# Designing a minibinder against RnhA

The target is RnhA from Lepeophtheirus salmonis.

Target sequence: MGFLRSSDNYVKVYTDGSRKPPRSGGIGVFFGQCNINNVSERAQEPVESSHCAEVQAATKAIKVLKRHHETNVNLFTDSDVLNENRTNAGNHRWWNEYNAAKSDLGKVIMISI

Starting binder sequence: MTEFEKRQKESLMRTAKLDFGPDDIELLPFYQSGDYFVQPFRMKKTGKIKTLTVSADPKFNLN

Computed backbone of the complex, before any changes:
Amino acid sequence: MGFLRSSDNYVKVYTDGSRKPPRSGGIGVFFGQCNINNVSERAQEPVESSHCAEVQAATKAIKVLKRHHETNVNLFTDSDVLNENRTNAGNHRWWNEYNAAKSDLGKVIMISI
Amino acid sequence: MTEFEKRQKESLMRTAKLDFGPDDIELLPFYQSGDYFVQPFRMKKTGKIKTLTVSADPKFNLN
Repeated sequence: MGFLRSSDNYVKVYTDGSRKPPRSGGIGVFFGQCNINNVSERAQEPVESSHCAEVQAATKAIKVLKRHHETNVNLFTDSDVLNENRTNAGNHRWWNEYNAAKSDLGKVIMISI
Repeated sequence: MTEFEKRQKESLMRTAKLDFGPDDIELLPFYQSGDYFVQPFRMKKTGKIKTLTVSADPKFNLN
């Protein structure tokens, strides 16, 4: 199965992160029904907030798309923290990893759902 | 407003209209929050506010 795309040919991806206290969590990355690149796995510990897991999920999505040479991405998330408070949200290590992963991509637009 | 900022704003407005329907949303004021540009919009049917966000750093947006 190929990737879902917008009408302007951006790849669509849906991400989710969750926390399981005290230090665990999970990430999900959905590229489309039956896409072999879909991800469901444990987040890297320590997961000290749901924000941490959400950023990790976004980073995983970007890394997968980078391997597939996709440059323009619409990234759908239900995380208010990811979309509205990403600067000064704390946990800048995970944001540094996200920004490093996307540095070779074209444009990543995050879209709240 | 710089040319880069204009281009990012136009991209967010276009994406909002394409993904949600131009007649189904109301665009709210575009703004910058730290290193990110934000385009909020409201779904007309539900009143729910959603956002689109893109990096304000030209290094991360090569096209």

All structures and binding effects described here come from computation rather than experiment.

## The binder helix and its nonpolar contacts

The first candidate swaps L to E at position 18, in the binder's helix, and is predicted to bind worse. In the parent sequence, meaning the best design so far, L18 rests against D8 in a target loop. Glutamate replaces that nonpolar side chain with a charged one, but the candidate cannot be placed reliably, so the cause of the loss is unclear. The swap is dropped.

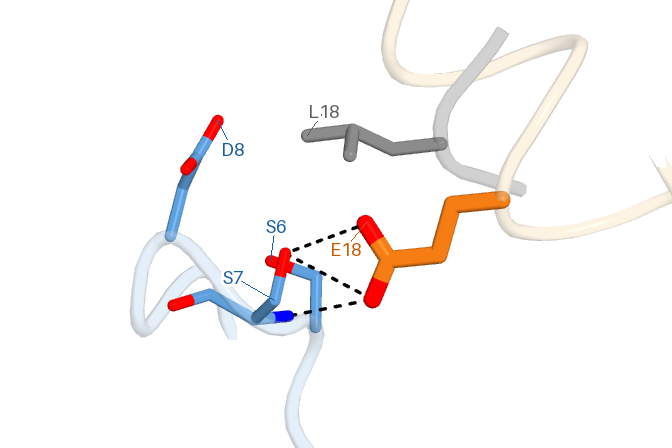
L to E at position 18 near target S6, S7 and D8, with the old side chain gray, the new one orange and target residues blue. Throughout, dashed lines are the polar contacts of just the one model drawn; the description keeps to bonds found in a majority of the models.

One helical turn away, R to K at position 14 leaves predicted binding about the same. Binder R14 forms a salt bridge with target D8, whereas K14 only grazes it, and binder N63 loses its hydrogen bond to target N72. Keeping a positive charge near the aspartate may be enough. The parent sequence stays.

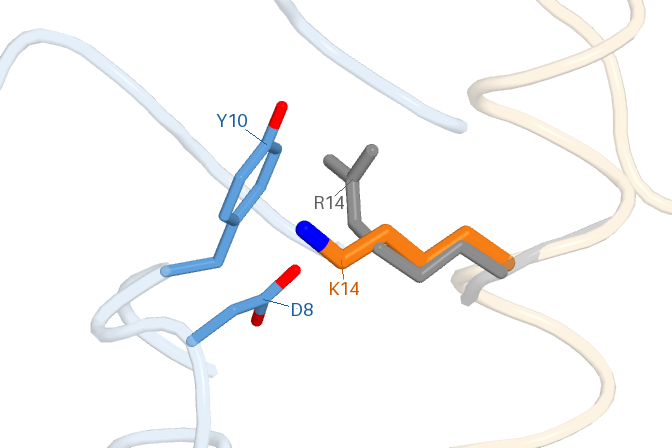
R to K at position 14, beside target D8 and Y10.

Swapping R to K at position 7, earlier in the helix, also makes no real difference to the score. Both side chains only brush target K107, so there is apparently little to gain or lose from this conservative swap. R7 is retained.

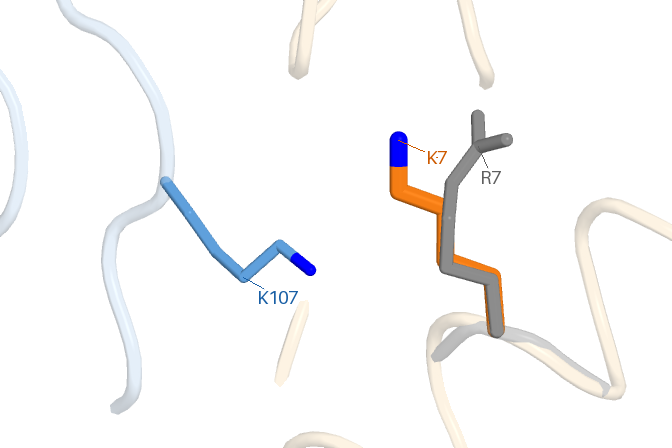
R to K at position 7, near target K107.

The next candidate combines L to I at position 12, F to N at position 20 and F to L at position 60. It is predicted to bind far worse and is discarded. In the parent sequence, helix residues L12 and F20 cover target I109 and I111 respectively, while loop residue F60 lies against target N99, K102 and S103. No dependable pose emerges. Putting polar asparagine against an isoleucine is a plausible cost, but the three effects cannot be separated.

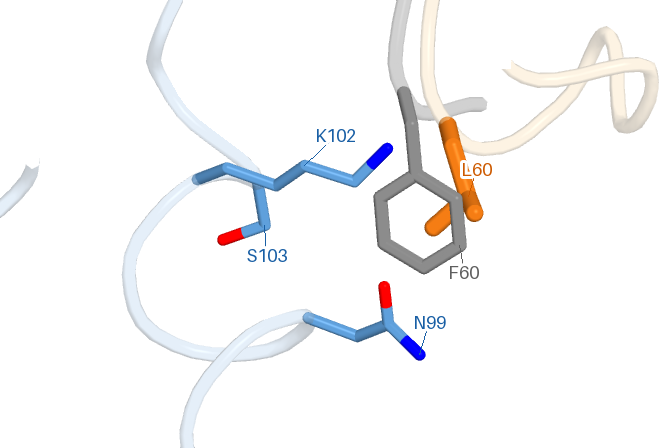
F to L at position 60, laid onto the parent pose beside target N99, K102 and S103.

With R to V at position 14, the candidate is inferior by the score and is set aside. Its placement is uncertain, but short, uncharged valine cannot reproduce the salt bridge to target D8. Since lysine is tolerated here, the comparison suggests a preference for a long, positive side chain.

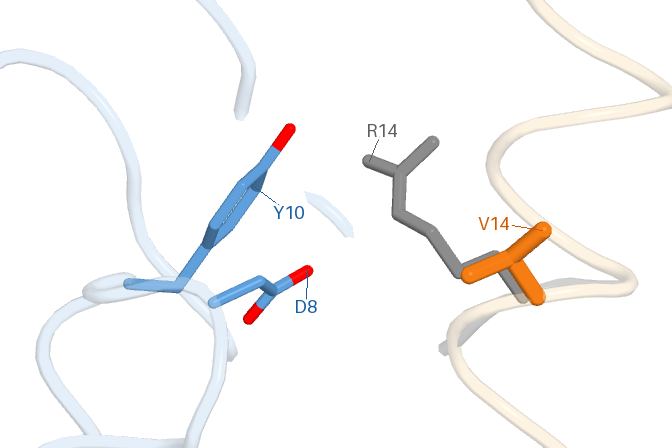
R to V at position 14, overlaid on the parent pose near target D8 and Y10.

## The paired strands and neighboring loops

Three swaps come together: T to K at position 51, T to V at position 53 and N to K at position 61. Predicted binding is worse, and none is kept. Binder T51 and T53 pair their strand with the target's through backbone hydrogen bonds to S112 and M110. T53 also bonds to the backbone of target N83, using a hydroxyl that valine lacks, while loop residue N61 skims target G106, K107 and V108. Without a trustworthy pose, no single swap can be blamed.

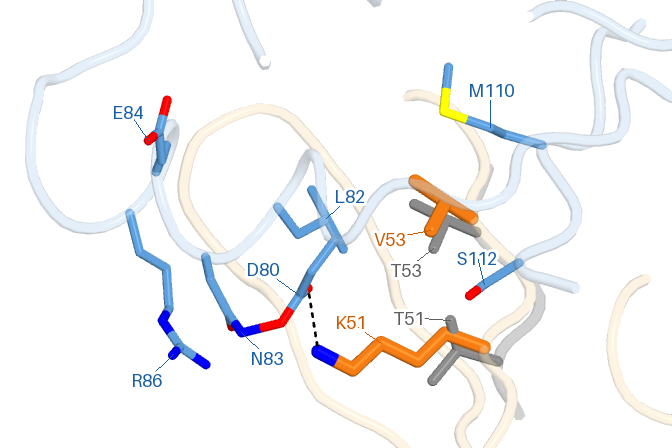
T to K at position 51 and T to V at position 53, with target residues including N83, M110 and S112.

On its own, N to M at position 61 is predicted to bind worse. Methionine is longer and less polar than asparagine, but the original contact with target G106 to V108 is so light that it does not explain the loss, and the new arrangement is unresolved. N61 stays.

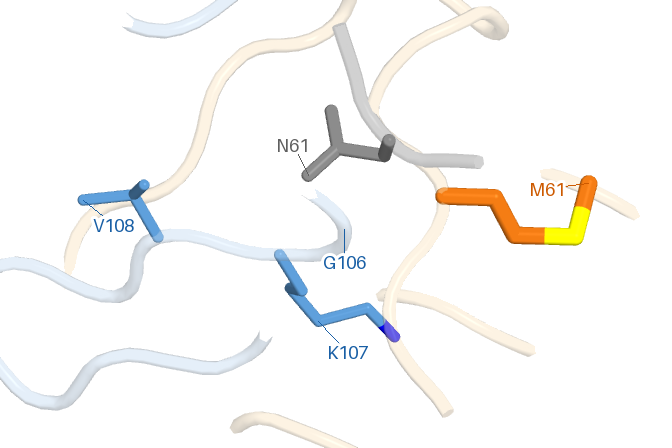
N to M at position 61, superimposed on the parent pose by target G106, K107 and V108.

## The target's serine loop and strand edge

A candidate carrying R to K at position 14, L to E at position 18 and L to Q at position 62 is predicted to bind far better. It becomes the parent sequence. K14 keeps the salt bridge to target D8. E18 lies along target S6 and S7, hydrogen bonding to both the side chain and backbone of S7, good partners for a carboxylate. Q62 gives up the backbone bond that L62 makes to target G106.

Other contacts shift too. Binder D19 trades a hydrogen bond to target N74 for a salt bridge with target K12 and contact with target F76, and binder Y36 bonds to target N85. Binder S11 and T15 lose their close fit against target K107 and I109. Neither helix swap helps alone, so the gain may depend on Q62 or on the combination.

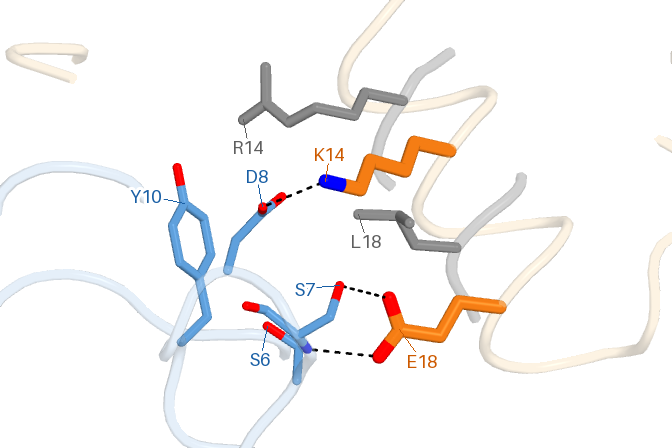
L to E at position 18 and R to K at position 14, facing target S6, S7, D8 and Y10.

Taken alone, T to K at position 51 is superior by the score and is carried forward. This strand position keeps its backbone bonds to target S112, and the longer side chain now reaches target L82. In the binder's terminal loop, Q62 gains a backbone bond to target G106, while F60 and N61 gain contact with target K102 and K107. These additions appear to outweigh the hydrogen bonds lost from binder Y36 to target N85 and from binder T53 to target N83.

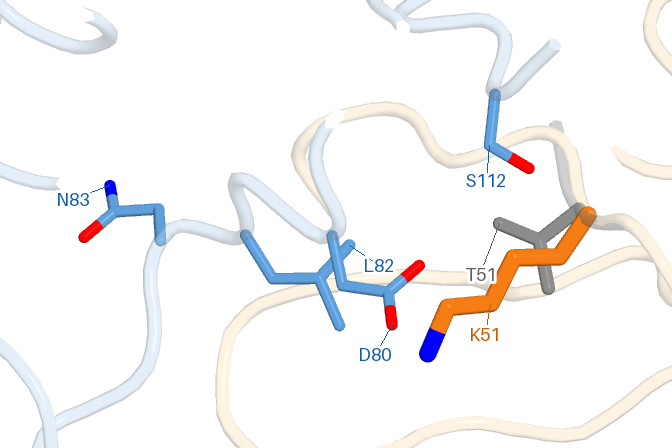
T to K at position 51, among target D80, L82, N83 and S112.

## The binder's terminal loop and the surface around target K107

Changing N to K at position 63, the binder's C terminus, makes predicted binding far worse. N63 hydrogen bonds to target N72 and leans on target K107. K63 turns instead to the backbone of target D104 and to target G106, while binder N61 and Q62 lose their holds on target K107 and G106. The small, neutral amide seems to help seat the whole loop, and it is retained.

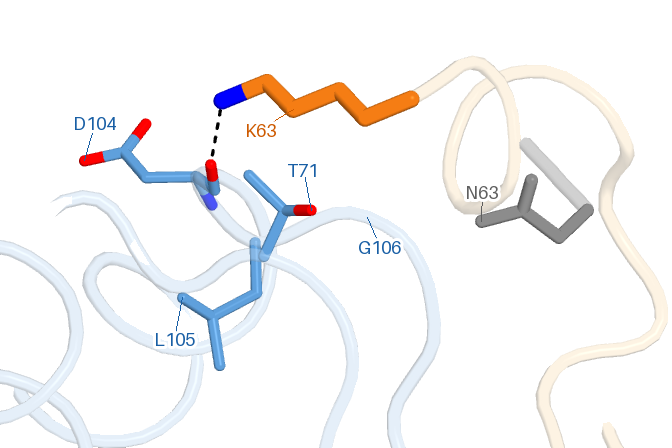
N to K at position 63 near target D104, L105 and G106, with the old binder laid onto the new pose.

The combination of Q to M at position 8, S to T at position 33 and K to R at position 59 is far inferior by the score and is not kept. Helix residue Q8 hydrogen bonds to target K107, whereas strand residue S33 has no lasting contact and loop residue K59 hardly reaches target S103. Loss of the Q8 amide is thus the likeliest cause, although the swaps are not isolated and the pose is unreliable.

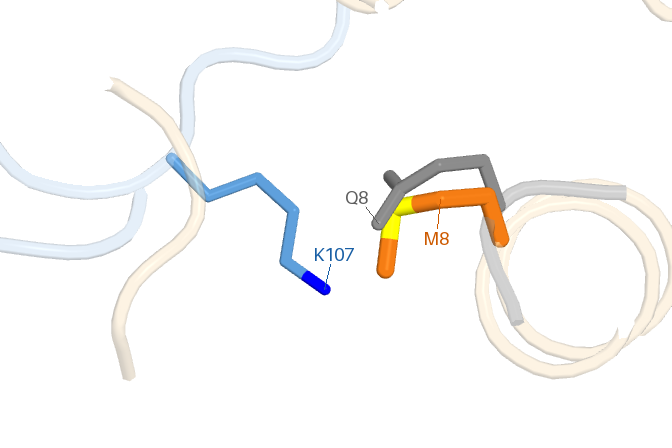
Q to M at position 8, beside target K107.

Another candidate has F to R at position 20, S to D at position 33 and F to A at position 60. It too is predicted to bind far worse, leaving the parent sequence in place. Arginine brings charge where F20 meets nonpolar target I111, and alanine removes the ring that lies on target N99, K102 and S103. Position 33 has no stable contact to lose. Reduced nonpolar contact could account for the result, but there is no credible pose to confirm it.

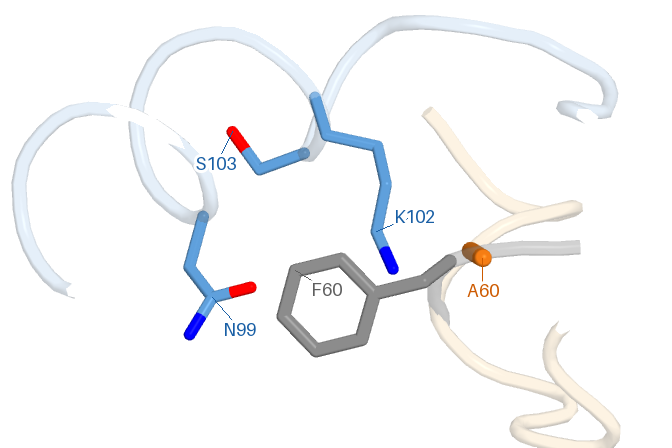
F to A at position 60, placed on the parent pose next to target N99, K102 and S103.

Swapping Q to L at position 62 gives a candidate predicted to bind worse. Q62 sits against target G106 and shares a backbone hydrogen bond with it, while L62 only skirts target L105 and G106. Leucine makes that same bond in the starting design, so the advantage of glutamine probably depends on how the surrounding loop sits. Q62 remains.

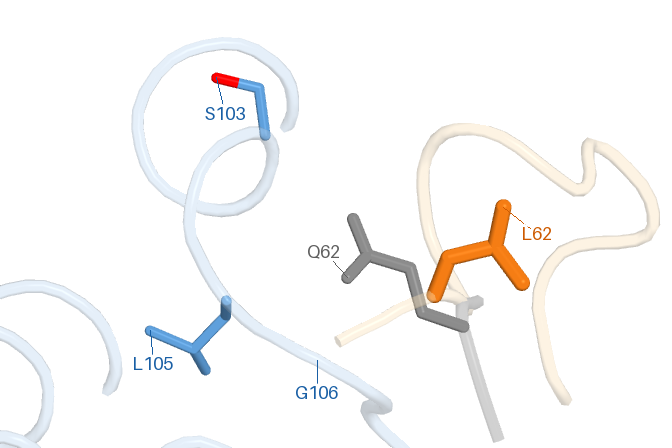
Q to L at position 62, near target S103, L105 and G106.

Next come L to Y at position 12, Q to W at position 62 and N to Y at position 63. Together they are far inferior by the score and are rejected. The parent residues fit against target I109, G106 and N72 respectively, and each gives way to a larger aromatic group. Crowding is a reasonable inference, though the model settles on no clear arrangement.

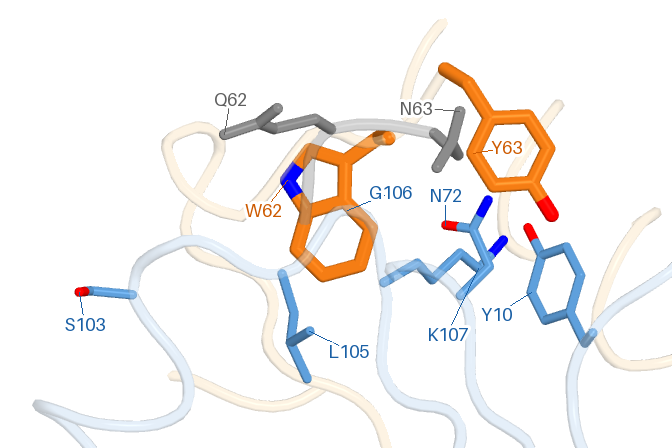
N to Y at position 63 and Q to W at position 62, laid onto the parent pose near target N72, G106 and K107.

## The interface rim and polar contacts

In a binder loop, D to S at position 35 leaves the score essentially unchanged. Neither residue holds a persistent contact with the target. Binder K51 picks up a backbone hydrogen bond to target N83 and contact with target E84, but these bring no evident benefit, and D35 stays.

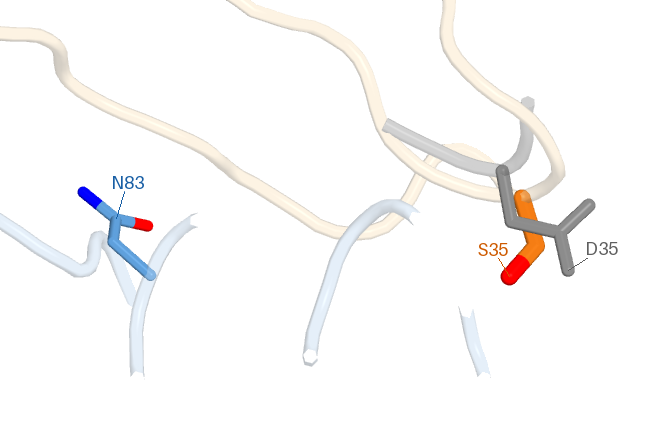
D to S at position 35, with target N83.

With Q to T at position 8, E to I at position 18 and N to W at position 63, binding is predicted to be far worse. The parent side chains hydrogen bond to target K107, S7 and N72 respectively. Threonine has less reach, isoleucine has no polar group and tryptophan is much bulkier, so all three bonds may suffer. The pose is too uncertain to tell, and the swaps are dropped.

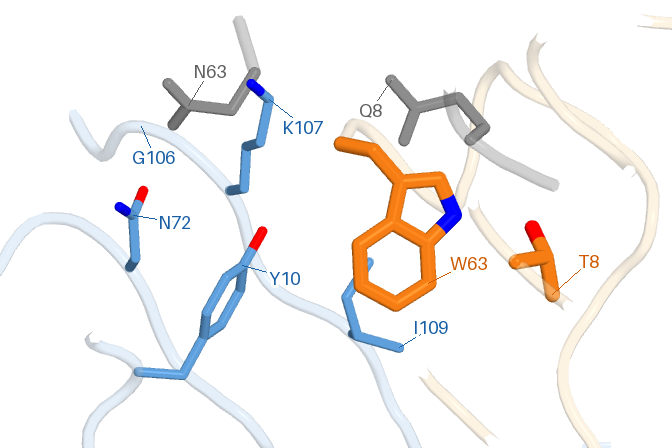
N to W at position 63 and Q to T at position 8, around target N72, G106, K107 and I109.

A candidate with S to A at position 11, K to E at position 50 and K to G at position 59 is far inferior by the score and is not adopted. It docks differently. Binder S11 hydrogen bonds to target K107, but A11 merely brushes target I109. Binder K50 contacts target I113 and bonds to its backbone, whereas E50 has no regular partner. G59 loses a faint contact with target S103. Losing polar links on both helix and strand may let the binder shift.

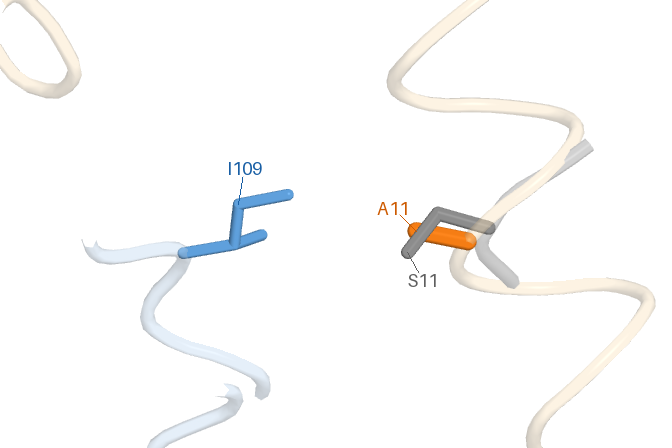
S to A at position 11 near target I109, with the old binder overlaid on the new pose.

## The target helix and adjoining strand

The single swap of F to I at position 60 is predicted to bind better and enters the parent sequence. F60 spans N99, K102 and S103 on the target helix, while the smaller I60 rests only on S103. Binder K51 gains a salt bridge with target E84 and binder N63 fits more closely against target N72, although binder Q62 loses its snug contact with target G106. A compact nonpolar residue may let the rest of the interface settle more favorably.

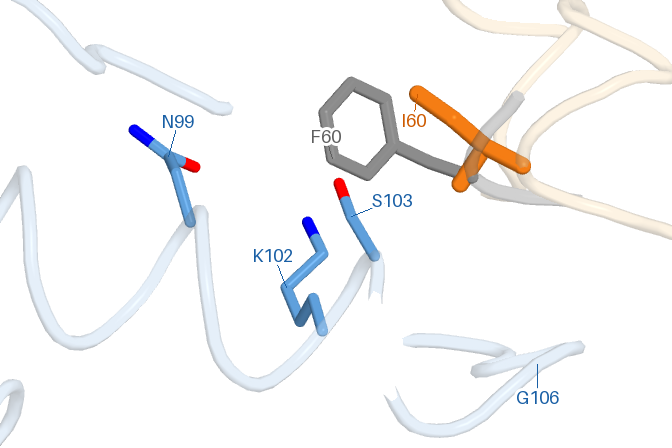
F to I at position 60, beside target N99, K102, S103 and G106.

In the binder helix, Q to R at position 8 makes predicted binding far worse. Glutamine accepts a hydrogen bond from target K107, whereas arginine presses a second positive charge against that lysine. Binder N63 also loses its grip on target N72. Repulsion probably contributes, and new contacts from binder Y36 to target N85 and K102, and from binder N61 to target G106, do not compensate. Q8 is kept.

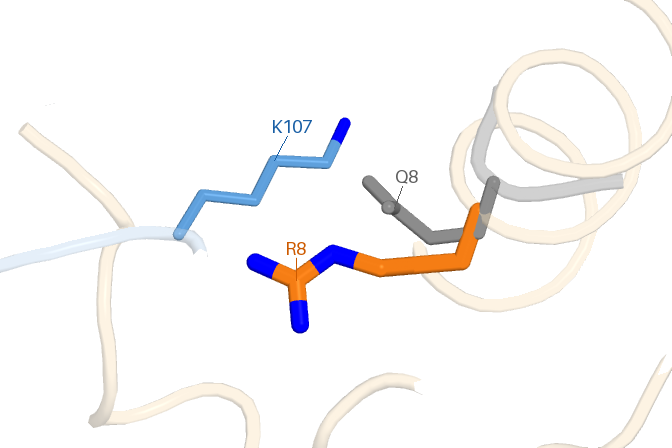
Q to R at position 8, next to target K107.

## What the target asks of a binder

The best design in the series carries K14, E18, K51, I60 and Q62, and is predicted to bind far better than the start, with a confidently modelled interface.

Final binder sequence: MTEFEKRQKESLMKTAKEDFGPDDIELLPFYQSGDYFVQPFRMKKTGKIKKLTVSADPKINQN

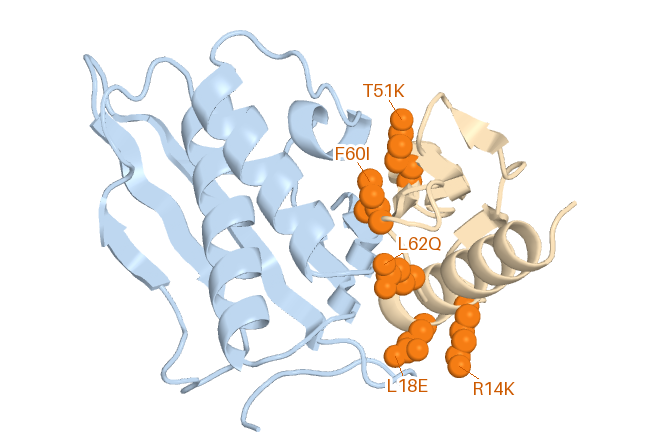
The whole final complex, with the target pale blue, the binder pale orange and side chains that differ from the start as orange spheres.

The predictions favor a binder strand whose positions 51 and 53 pair with the backbone of target S112 and M110, with nonpolar binder residues L12, F20, L52 and V54 covering target I109 and I111. Lysine at position 51 preserves that pairing and can reach target E84.

Around this core, they favor matched polar partners. On the binder helix, Q8 and S11 offer neutral hydrogen bonding groups to target K107, a positive residue at 14 faces target D8, and D19 pairs with target K12. E18 suits target S7, but is supported only alongside K14 and Q62. In the terminal loop, the preferred residues are compact, nonpolar I60 and the amides N61, Q62 and N63, with N63 bonding to target N72.

The single swaps argue against positive charge at binder positions 8 and 63, close to target K107, and against valine at 14, methionine at 61 and leucine at 62. With less certainty, the combined swaps also warn against polar or charged residues at 20 and bulky aromatics at 12, 62 and 63.